Biochemist: Which surface of the target does this nanobody cover?

Structural biologist: It lies across the beta strands of a Lysobacter HPF/RaiA family ribosome-associated protein and reaches a neighbouring helix. The structures and the binding changes are all computed, not measured.

Biochemist: The target sequence is: MRIEINHDKNIQFDESVERHVRQTLDNTLARFADQVTRVEVHLHDKNAERRGANDRQCLLEAKVEGRPPLAVSDDADSIGAAITGAAKKLQRRLDTDLGRLH

The starting nanobody, our first reference, is: QVQLVESGGGLVQAGGSLRLSCAASGSISNAYKMGWYRQAPGKQRELVAAITLSGSTNYADSVKGRFTISRDNAKNTVYLQMNSLKPGDTAVYYCNLRTIEGDYVQDYWGQGTQVTVSS

Predicted complex (target, then binder):
């Protein structure tokens, strides 16, 4: 499963955040690893000039072999929480769409 | 809704250049990616280039080093500079905008602009 990460300039993105993204996705999507070929991560600061509740967004686009892409998003107070929430949404969406094909 | 209008296509000799433009109108607040796809007759539509809101770019291997995607946020316009064109680049080029609506991807497409590269 290939993971590609895109983020806004105002997002502090370092090796620690990158490792967290990759570990979260690898762990959460482990049972779909042979069906999901690519996950695009989009990290946004929705209120870059203003502070507000849940102003960090993680959007995940998953490329599934032989199927149209899936996307989910989650908003949270932190990038870490937004990543975790979006990953859980993607896992649930894959469970529904793929039915755990084994 | 979103309207996408492409322009800049045409006939060009191999080795030549074209610049495609795509203007987006309507609500694009939930957009996360814009790009260009192309489709030759009898073939599947394929990605050429994409650009995110953060400015990150992605290119098909067949066009890397020859094509450059860029955008003008003030005009909600994305551009594709196509250099060193080859006959194999002949296709209809479609502008694409990707949004997330609820929990699914929504693709918006332009009507397409023909690019024909003669040998």
């Amino acid at each position: 499963m290939r993971i590609e990460i895109n983020h806004d300039k105002n997002i502090q993105f370092d090796e620690s955040v990158e490792r967290h993204v990759r570990q979260t996705l690898d762990n959460t999507l482990a049972r779909f690893a042979d069906q999901v070929t690519r996950v695009e991560v989009h990290l946004h600061d929705k209120n870059a000039e203003r502070r507000g509740a849940n102003d960090r967004q993680c959007l995940l686009e998953a490329k599934v072999e032989g199927r149209p892409p899936l996307a989910v998003s989650d908003d949270a107070d932190s990038i870490g929480a937004a990543i975790t929430g979006a990953a859980k949404k993607l896992q649930r969406r894959l469970d529904t769409d793929l039915g755990r094909l084994h | 809704q979103v309207q996408l209008v492409e322009s800049g296509g045409g006939l060009v000799q191999a080795g030549g250049s074209l610049r495609l433009s795509c203007a987006a109108s309507g609500s694009i607040s939930n957009a996360y990616k814009m790009g260009w796809y192309r489709q030759a007759p009898g073939k599947q539509r394929e990605l050429v280039a994409a650009i995110t809101l953060s400015g990150s770019t992605n290119y098909a291997d067949s066009v890397k080093g020859r094509f450059t995607i860029s955008r003008d946020n003030a005009k909600n316009t994305v551009y594709l500079q196509m250099n060193s064109l080859k006959p194999g680049d002949t296709a209809v080029y479609y502008c694409n905008l990707r949004t997330i609506e609820g929990d699914y991807v929504q693709d918006y497409w332009g009507q397409g602009t023909q690019v024909t590269v003669s040998s």

Numbering sequentially along each chain, with no antibody scheme, where do they meet?

Structural biologist: In the binder's CDR1, Tyr32 and Lys33 engage target Glu61, as does Arg98 from CDR3. CDR2's Thr52 rests on target His42, while CDR3's Ile100 and Val105 cover a hydrophobic patch around target Ala71.

Biochemist: If the binder has isoleucine in place of Lys33 and glycine in place of Ser54, should we expect improvement?

Structural biologist: No, expect a decline. Lys33 forms salt bridges with target Glu40 and Glu61, which isoleucine cannot, while Ser54 in CDR2 only grazes the target. The mutant has no reliable pose, so the cause is uncertain.

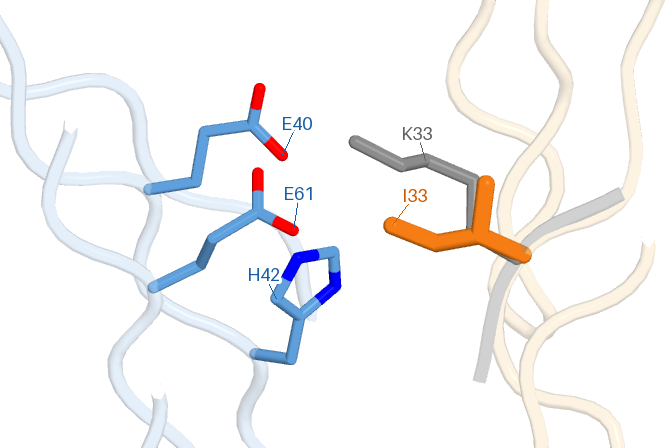
Isoleucine (new side chain, orange) in place of Lys33 (old, gray), overlaid on the reference pose, with target Glu40, His42 and Glu61 (blue). The close-ups each come from a single predicted structure, whose polar contacts are dashed; a bond that most other predictions lack is treated as absent in the text.

Biochemist: Does a mutant with phenylalanine in place of Lys33, methionine in place of Ile100 and isoleucine in place of Tyr104 outperform the reference?

Structural biologist: No, it is predicted to underperform, and its placement is unclear. Tyr104 in CDR3 has little contact to lose, but Ile100 sits against target Leu59, Ala71 and Val72, where flexible methionine may fit less well.

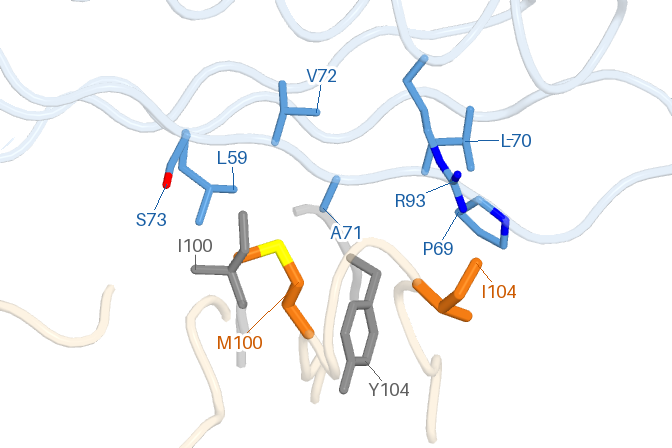
Methionine in place of Ile100 and isoleucine in place of Tyr104, with target Leu59, Ala71 and Arg93.

Biochemist: What would you expect from serine in place of Tyr32 and isoleucine in place of Ser54?

Structural biologist: Expect weaker binding. Tyr32 lies against target His42 and Leu59 and hydrogen-bonds to Glu61. No dependable pose emerges, but serine is probably too short to do both jobs.

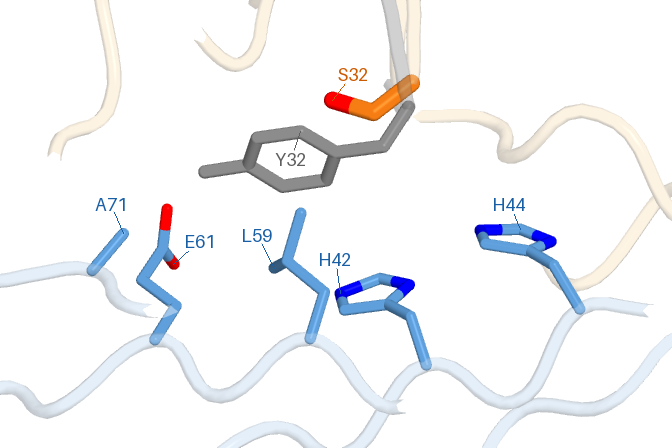
Serine in place of Tyr32, overlaid on the reference pose, with target His42, Leu59 and Glu61.

Biochemist: Will binding be worse with tryptophan in place of Lys33 and valine in place of both Arg98 and Asp103?

Structural biologist: Yes, worse in the prediction, with no settled pose. The positive partners of target Glu61 disappear together, perhaps leaving its charge uncompensated. CDR3's Asp103 hydrogen-bonds to target Arg93 through its backbone, so that edit is harder to interpret.

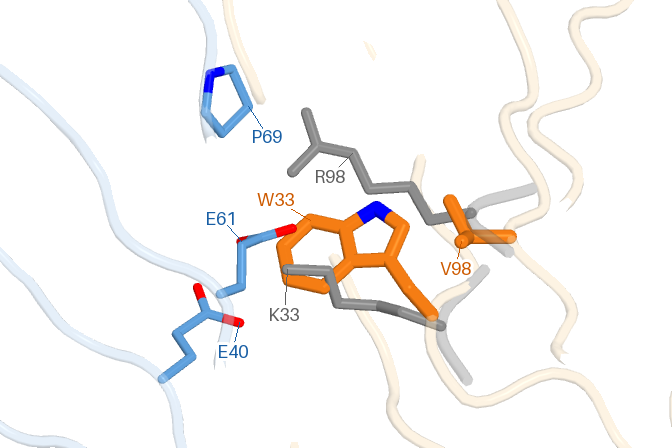
Tryptophan in place of Lys33 and valine in place of Arg98, overlaid on the reference pose, with target Glu40 and Glu61.

Biochemist: Any binding penalty from asparagine in place of Arg98 and tyrosine in place of Ile100?

Structural biologist: Yes, a predicted penalty. The new contacts are uncertain, but neutral asparagine cannot keep the salt bridge to target Glu61, and tyrosine may crowd the hydrophobic patch.

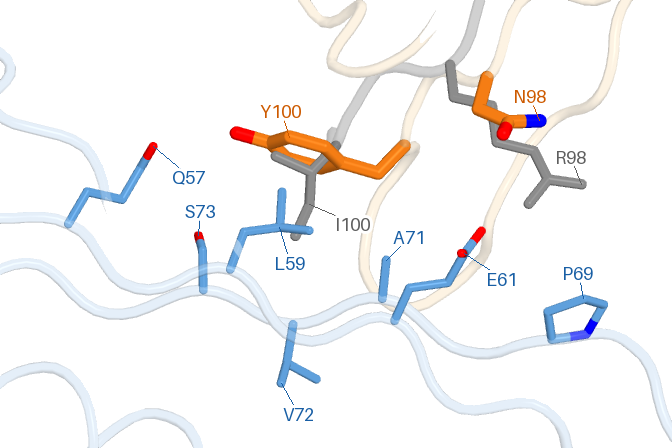
Asparagine in place of Arg98 and tyrosine in place of Ile100, with target Leu59, Glu61 and Ala71.

Biochemist: Evaluate phenylalanine in place of Ser29, tyrosine in place of Leu53 and alanine in place of Val105: better, worse or equivalent?

Structural biologist: A far better binder, as modelled, and all three edits enter the reference. In CDR2, Tyr53 packs against target His44, which leucine only brushes. Ala105 trades valine's contact with target Leu70 and Ala71 for packing and a backbone hydrogen bond with Pro69.

Binder Asp103 now pairs backbone to backbone with target Ala71, contacts Val72 and exchanges its hydrogen bond to Arg93 for a salt bridge. Smaller alanine may let CDR3 settle against the strand, though no edit is isolated. Position 29 in CDR1 makes no steady contact either way.

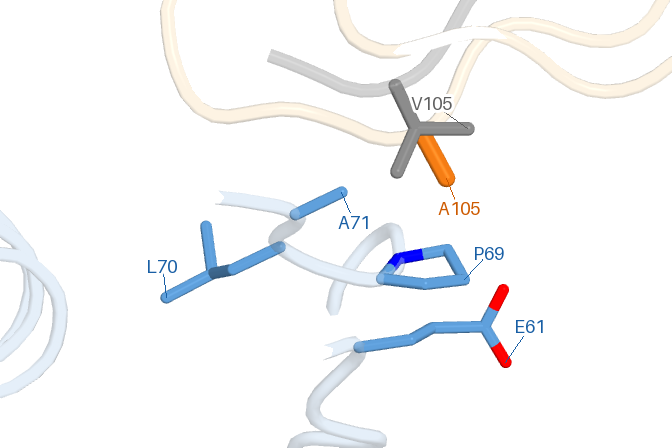
Alanine in place of Val105, with target Pro69, Leu70 and Ala71.

Biochemist: With alanine in place of Ile100 and tyrosine in place of Gln106, should we expect improvement?

Structural biologist: No, expect a steep decline. The pose is unresolved, but since CDR3's Gln106 has no lasting contact, I suspect the loss of isoleucine's bulk against target Leu59, Ala71 and Val72.

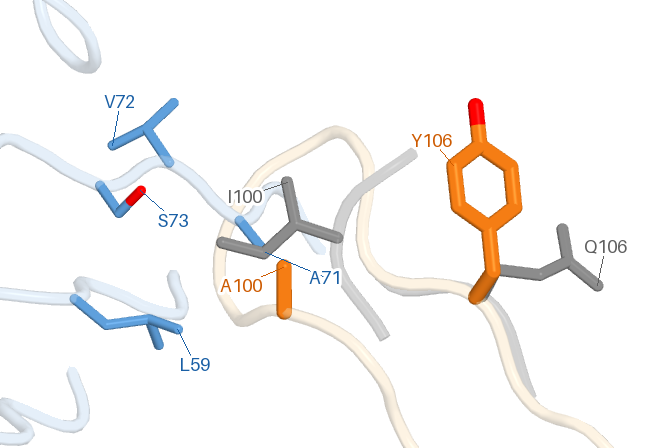
Alanine in place of Ile100 and tyrosine in place of Gln106, overlaid on the reference pose, with target Leu59, Ala71 and Val72.

Biochemist: Do glutamate in place of Lys33, tryptophan in place of Ile100 and leucine in place of Tyr104 beat the reference?

Structural biologist: No, predicted binding falls far short, without a trustworthy pose. In this reference, Tyr104 leans on target Leu70 and Arg93 and hydrogen-bonds to Asp97, which leucine's side chain cannot. Glutamate may also repel target Glu40 and Glu61, and tryptophan may be oversized.

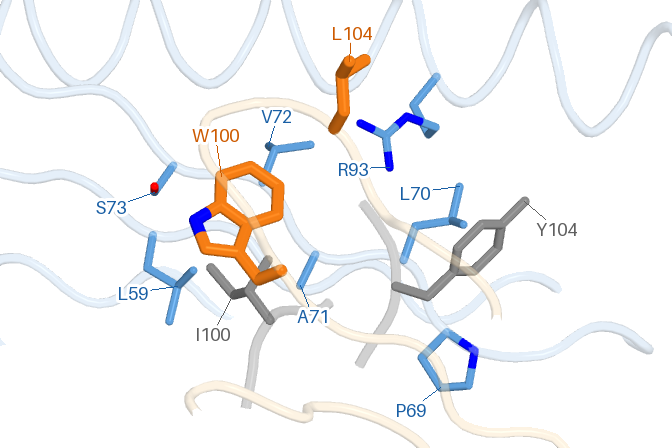
Tryptophan in place of Ile100 and leucine in place of Tyr104, with target Leu59, Leu70 and Arg93.

Biochemist: What would you expect from histidine in place of Tyr53 and asparagine in place of Ser54?

Structural biologist: Expect much weaker binding. Histidine hardly reaches target His44, whereas asparagine keeps serine's contact with target Asp8 and adds His7. That suggests the larger ring matters, though asparagine could share the blame.

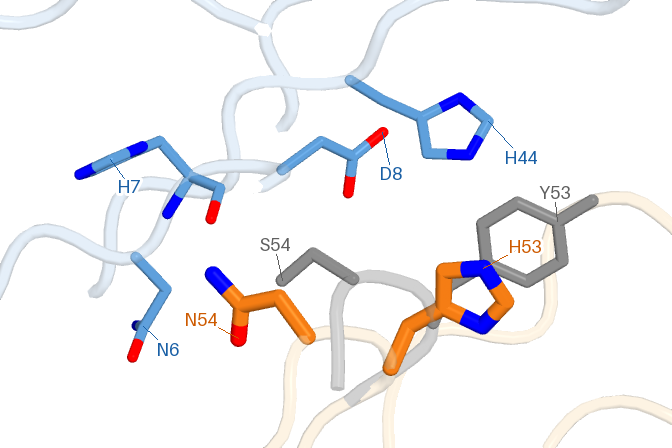
Histidine in place of Tyr53 and asparagine in place of Ser54, with target His7, Asp8 and His44.

Biochemist: Will binding be worse with isoleucine in place of Lys33, alanine in place of Ile100 and tyrosine in place of Gln106?

Structural biologist: Yes, far worse by prediction, with no clear placement. The Lys33 salt bridges go, but the other two edits already fare badly together, so this says little about position 33.

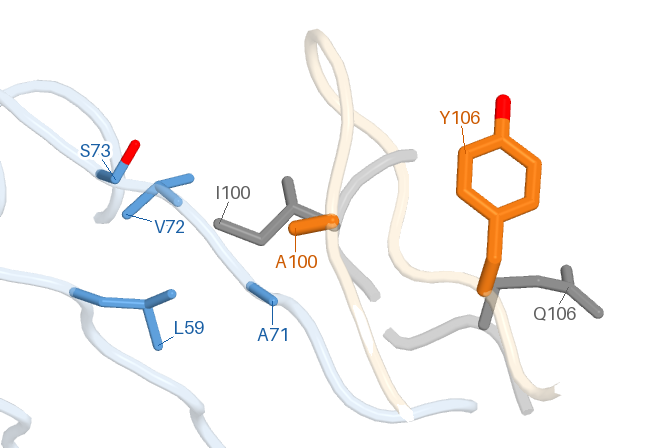
Alanine in place of Ile100 and tyrosine in place of Gln106, overlaid on the reference pose, with target Leu59, Val72 and Ser73.

Biochemist: Any penalty from isoleucine in place of Lys33 and aspartate in place of Gly102?

Structural biologist: None; it's a predicted bonus, and this mutant becomes the reference. Ile33 gives up the salt bridges and merely skims target Glu40 and His42. CDR3's Asp102 grazes target Arg93, whose charge may suit it. Binder Asn30 gains a hydrogen bond to target Gln57 and contact with Leu59, and binder Ser54 meets target His7. These gains may outweigh the lost bridges, but neither edit can be credited alone.

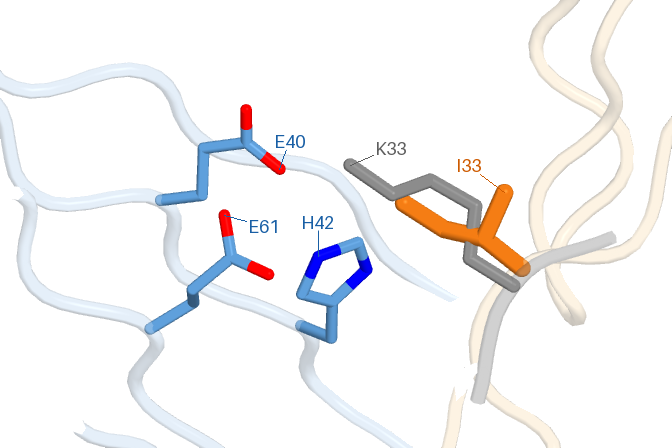
Isoleucine in place of Lys33, with target Glu40, His42 and Glu61.

Biochemist: Evaluate glutamate in place of Tyr32 and threonine in place of Ile100: better, worse or equivalent?

Structural biologist: A far worse binder, as computed, with uncertain geometry. Glutamate removes the ring lying on target His42 and Leu59 and may repel Glu61. Threonine probably covers the hydrophobic patch less well than isoleucine.

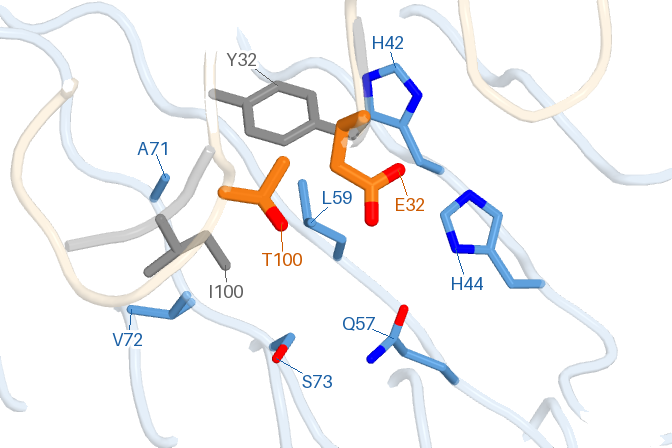
Glutamate in place of Tyr32 and threonine in place of Ile100, overlaid on the reference pose, with target His42, Leu59 and Ala71.

Biochemist: Should we expect improvement from lysine in place of Thr52, glycine in place of Ser54 and alanine in place of Thr99?

Structural biologist: No, expect a decline. Lysine swaps threonine's contact with target His42 for packing and a hydrogen bond at Asn6. Glycine hydrogen-bonds to target Asp8 through its backbone but loses serine's packing on His7 and Asp8. Either loss could matter; position 99 in CDR3 has no steady contact before or after.

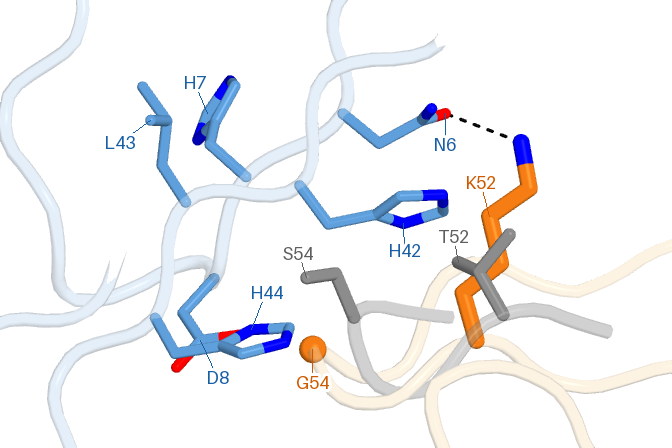
Lysine in place of Thr52 and glycine in place of Ser54, with target Asn6, Asp8 and His42.

Biochemist: Do lysine in place of Thr52, glycine in place of Ser54 and alanine in place of Ile100 outperform the reference?

Structural biologist: No, they are predicted to underperform badly, and no convincing pose remains. The same CDR2 edits cost less in the previous mutant, which points to Ile100's packing on the target's strands.

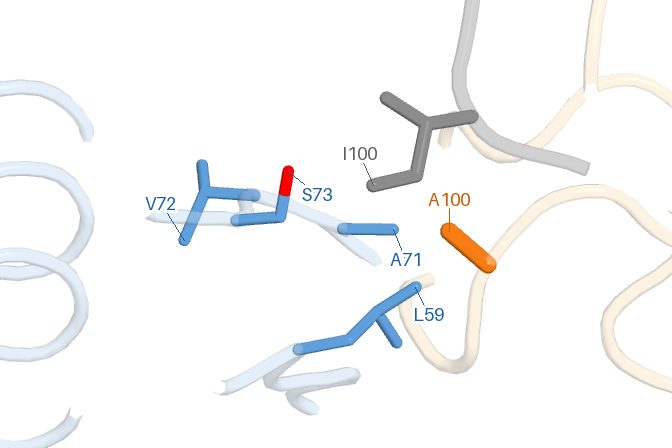
Alanine in place of Ile100, overlaid on the reference pose, with target Leu59, Ala71, Val72 and Ser73.

Biochemist: What would you expect from threonine in place of Ile28, lysine in place of Thr52 and alanine in place of Ile100?

Structural biologist: Expect much weaker binding. The mutant cannot be placed reliably. CDR1's Ile28 has no stable contact, so disturbed packing at target His42 and the hydrophobic patch seems the likelier cause.

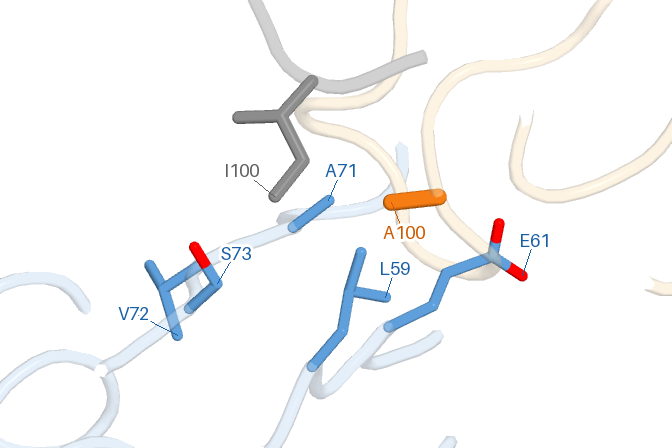
Alanine in place of Ile100, overlaid on the reference pose, with target Leu59, Glu61 and Ala71.

Biochemist: Will binding be worse with glutamate in place of Tyr53 and methionine in place of Tyr104?

Structural biologist: Yes, far worse as modelled, with the pose in doubt. Tyr53 covers target His44, while Tyr104 contacts target Pro68 and Leu70 and hydrogen-bonds to Arg93 and Asp97. Both replacements lack the ring and hydroxyl, which plausibly explains the drop.

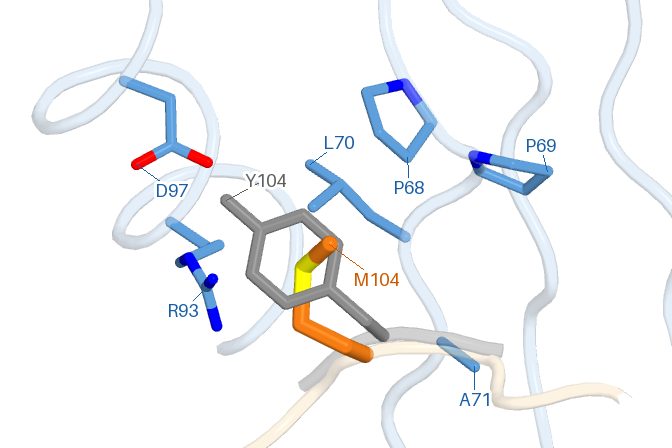
Methionine in place of Tyr104, with target Pro68, Leu70, Arg93 and Asp97.

Biochemist: Any penalty from alanine in place of both Thr99 and Ile100?

Structural biologist: Yes, a large predicted penalty, and no secure pose. Of the pair, only Ile100 steadily touches the target, again suggesting that a methyl group cannot span target Leu59, Ala71, Val72 and Ser73.

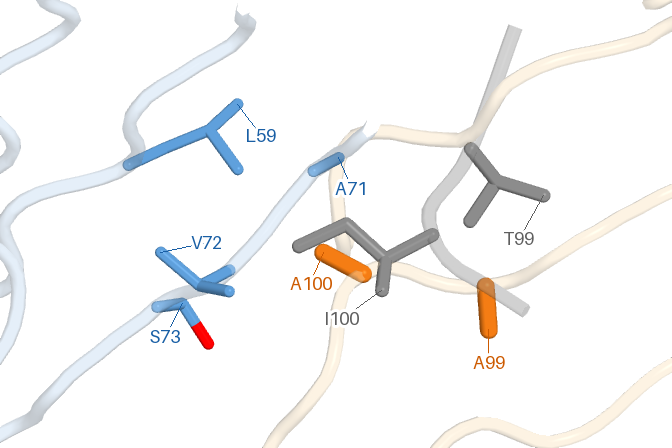
Alanine in place of Thr99 and Ile100, with target Leu59, Ala71, Val72 and Ser73.

Biochemist: Evaluate asparagine in place of both Ile33 and Ser54, with leucine in place of Ala105: better, worse or equivalent?

Structural biologist: A much worse binder, by prediction. Ala105 tucks against target Glu61 and bonds to Pro69's backbone, and leucine might force that pairing apart. Ser54's hydrogen bonds to target Asp8 are also at risk, but without a firm pose I can't separate the causes.

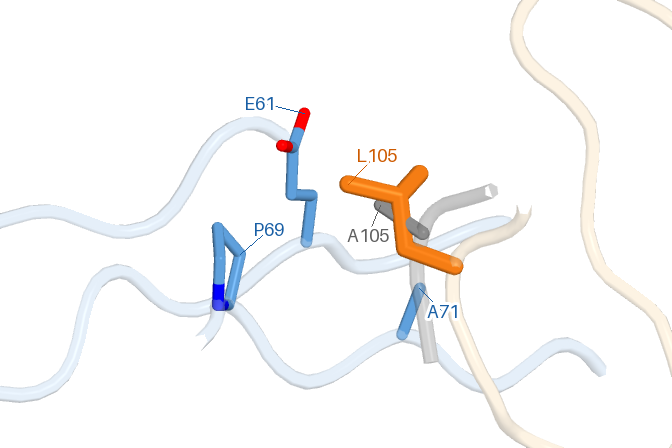
Leucine in place of Ala105, with target Glu61, Pro69 and Ala71.

Biochemist: With lysine in place of Thr52 and alanine in place of Thr99, should we expect improvement?

Structural biologist: No, expect a decline. Lysine keeps contact with target His42 and adds a salt bridge to Glu4 and a hydrogen bond to Asn6; position 99 still makes no steady contact. However, binder Asn30 loses target Gln57 and Leu59, and binder Ser54 loses its bond to target Asp8's backbone. Those losses may outweigh the local gains.

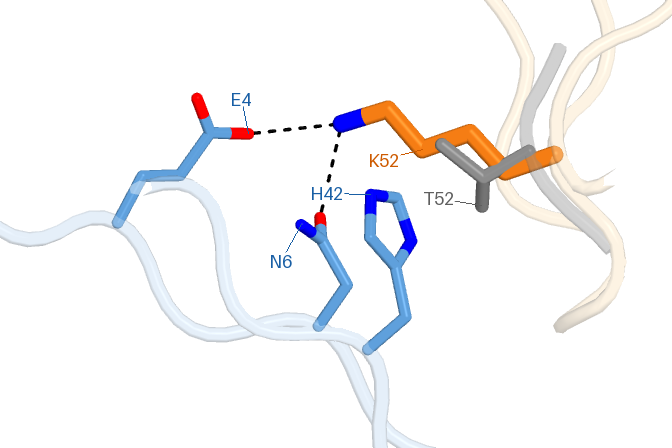
Lysine in place of Thr52, with target Glu4, Asn6 and His42.

Biochemist: Which design is best overall?

Structural biologist: The one carrying Phe29, Ile33, Tyr53, Asp102 and Ala105. It is predicted to bind far better than the start, with moderate confidence in its interface. Its sequence is: QVQLVESGGGLVQAGGSLRLSCAASGSIFNAYIMGWYRQAPGKQRELVAAITYSGSTNYADSVKGRFTISRDNAKNTVYLQMNSLKPGDTAVYYCNLRTIEDDYAQDYWGQGTQVTVSS

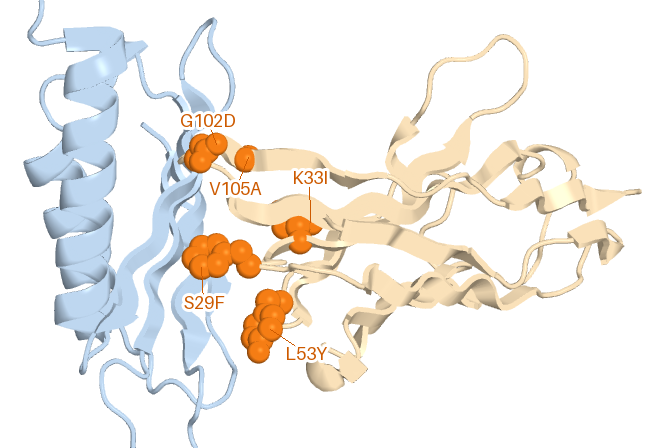
The final complex, target pale blue and binder pale orange, with side chains that differ from the start as orange spheres.

Biochemist: So what does this target want from a binder?

Structural biologist: The predictions favor a branched hydrophobic side chain, Ile100, on the patch around target Leu59 and Ala71, with binder Tyr32 and Arg98 satisfying target Glu61. They favor tyrosines at binder positions 53, against target His44, and 104, against the target's helix, and acidic Asp103 opposite target Arg93. Small residues suit binder positions 52, 54 and 105, with Ser54 hydrogen-bonding to target Asp8 and Ala105 apparently allowing backbone pairing.

The edits come in groups, so individual roles are inferred. Still, the predictions argue against replacing Ile100, removing the interface tyrosines, or putting bulk at 105 or lysine at 52. Salt bridges alone are a poor guide: the best design does without those of Lys33.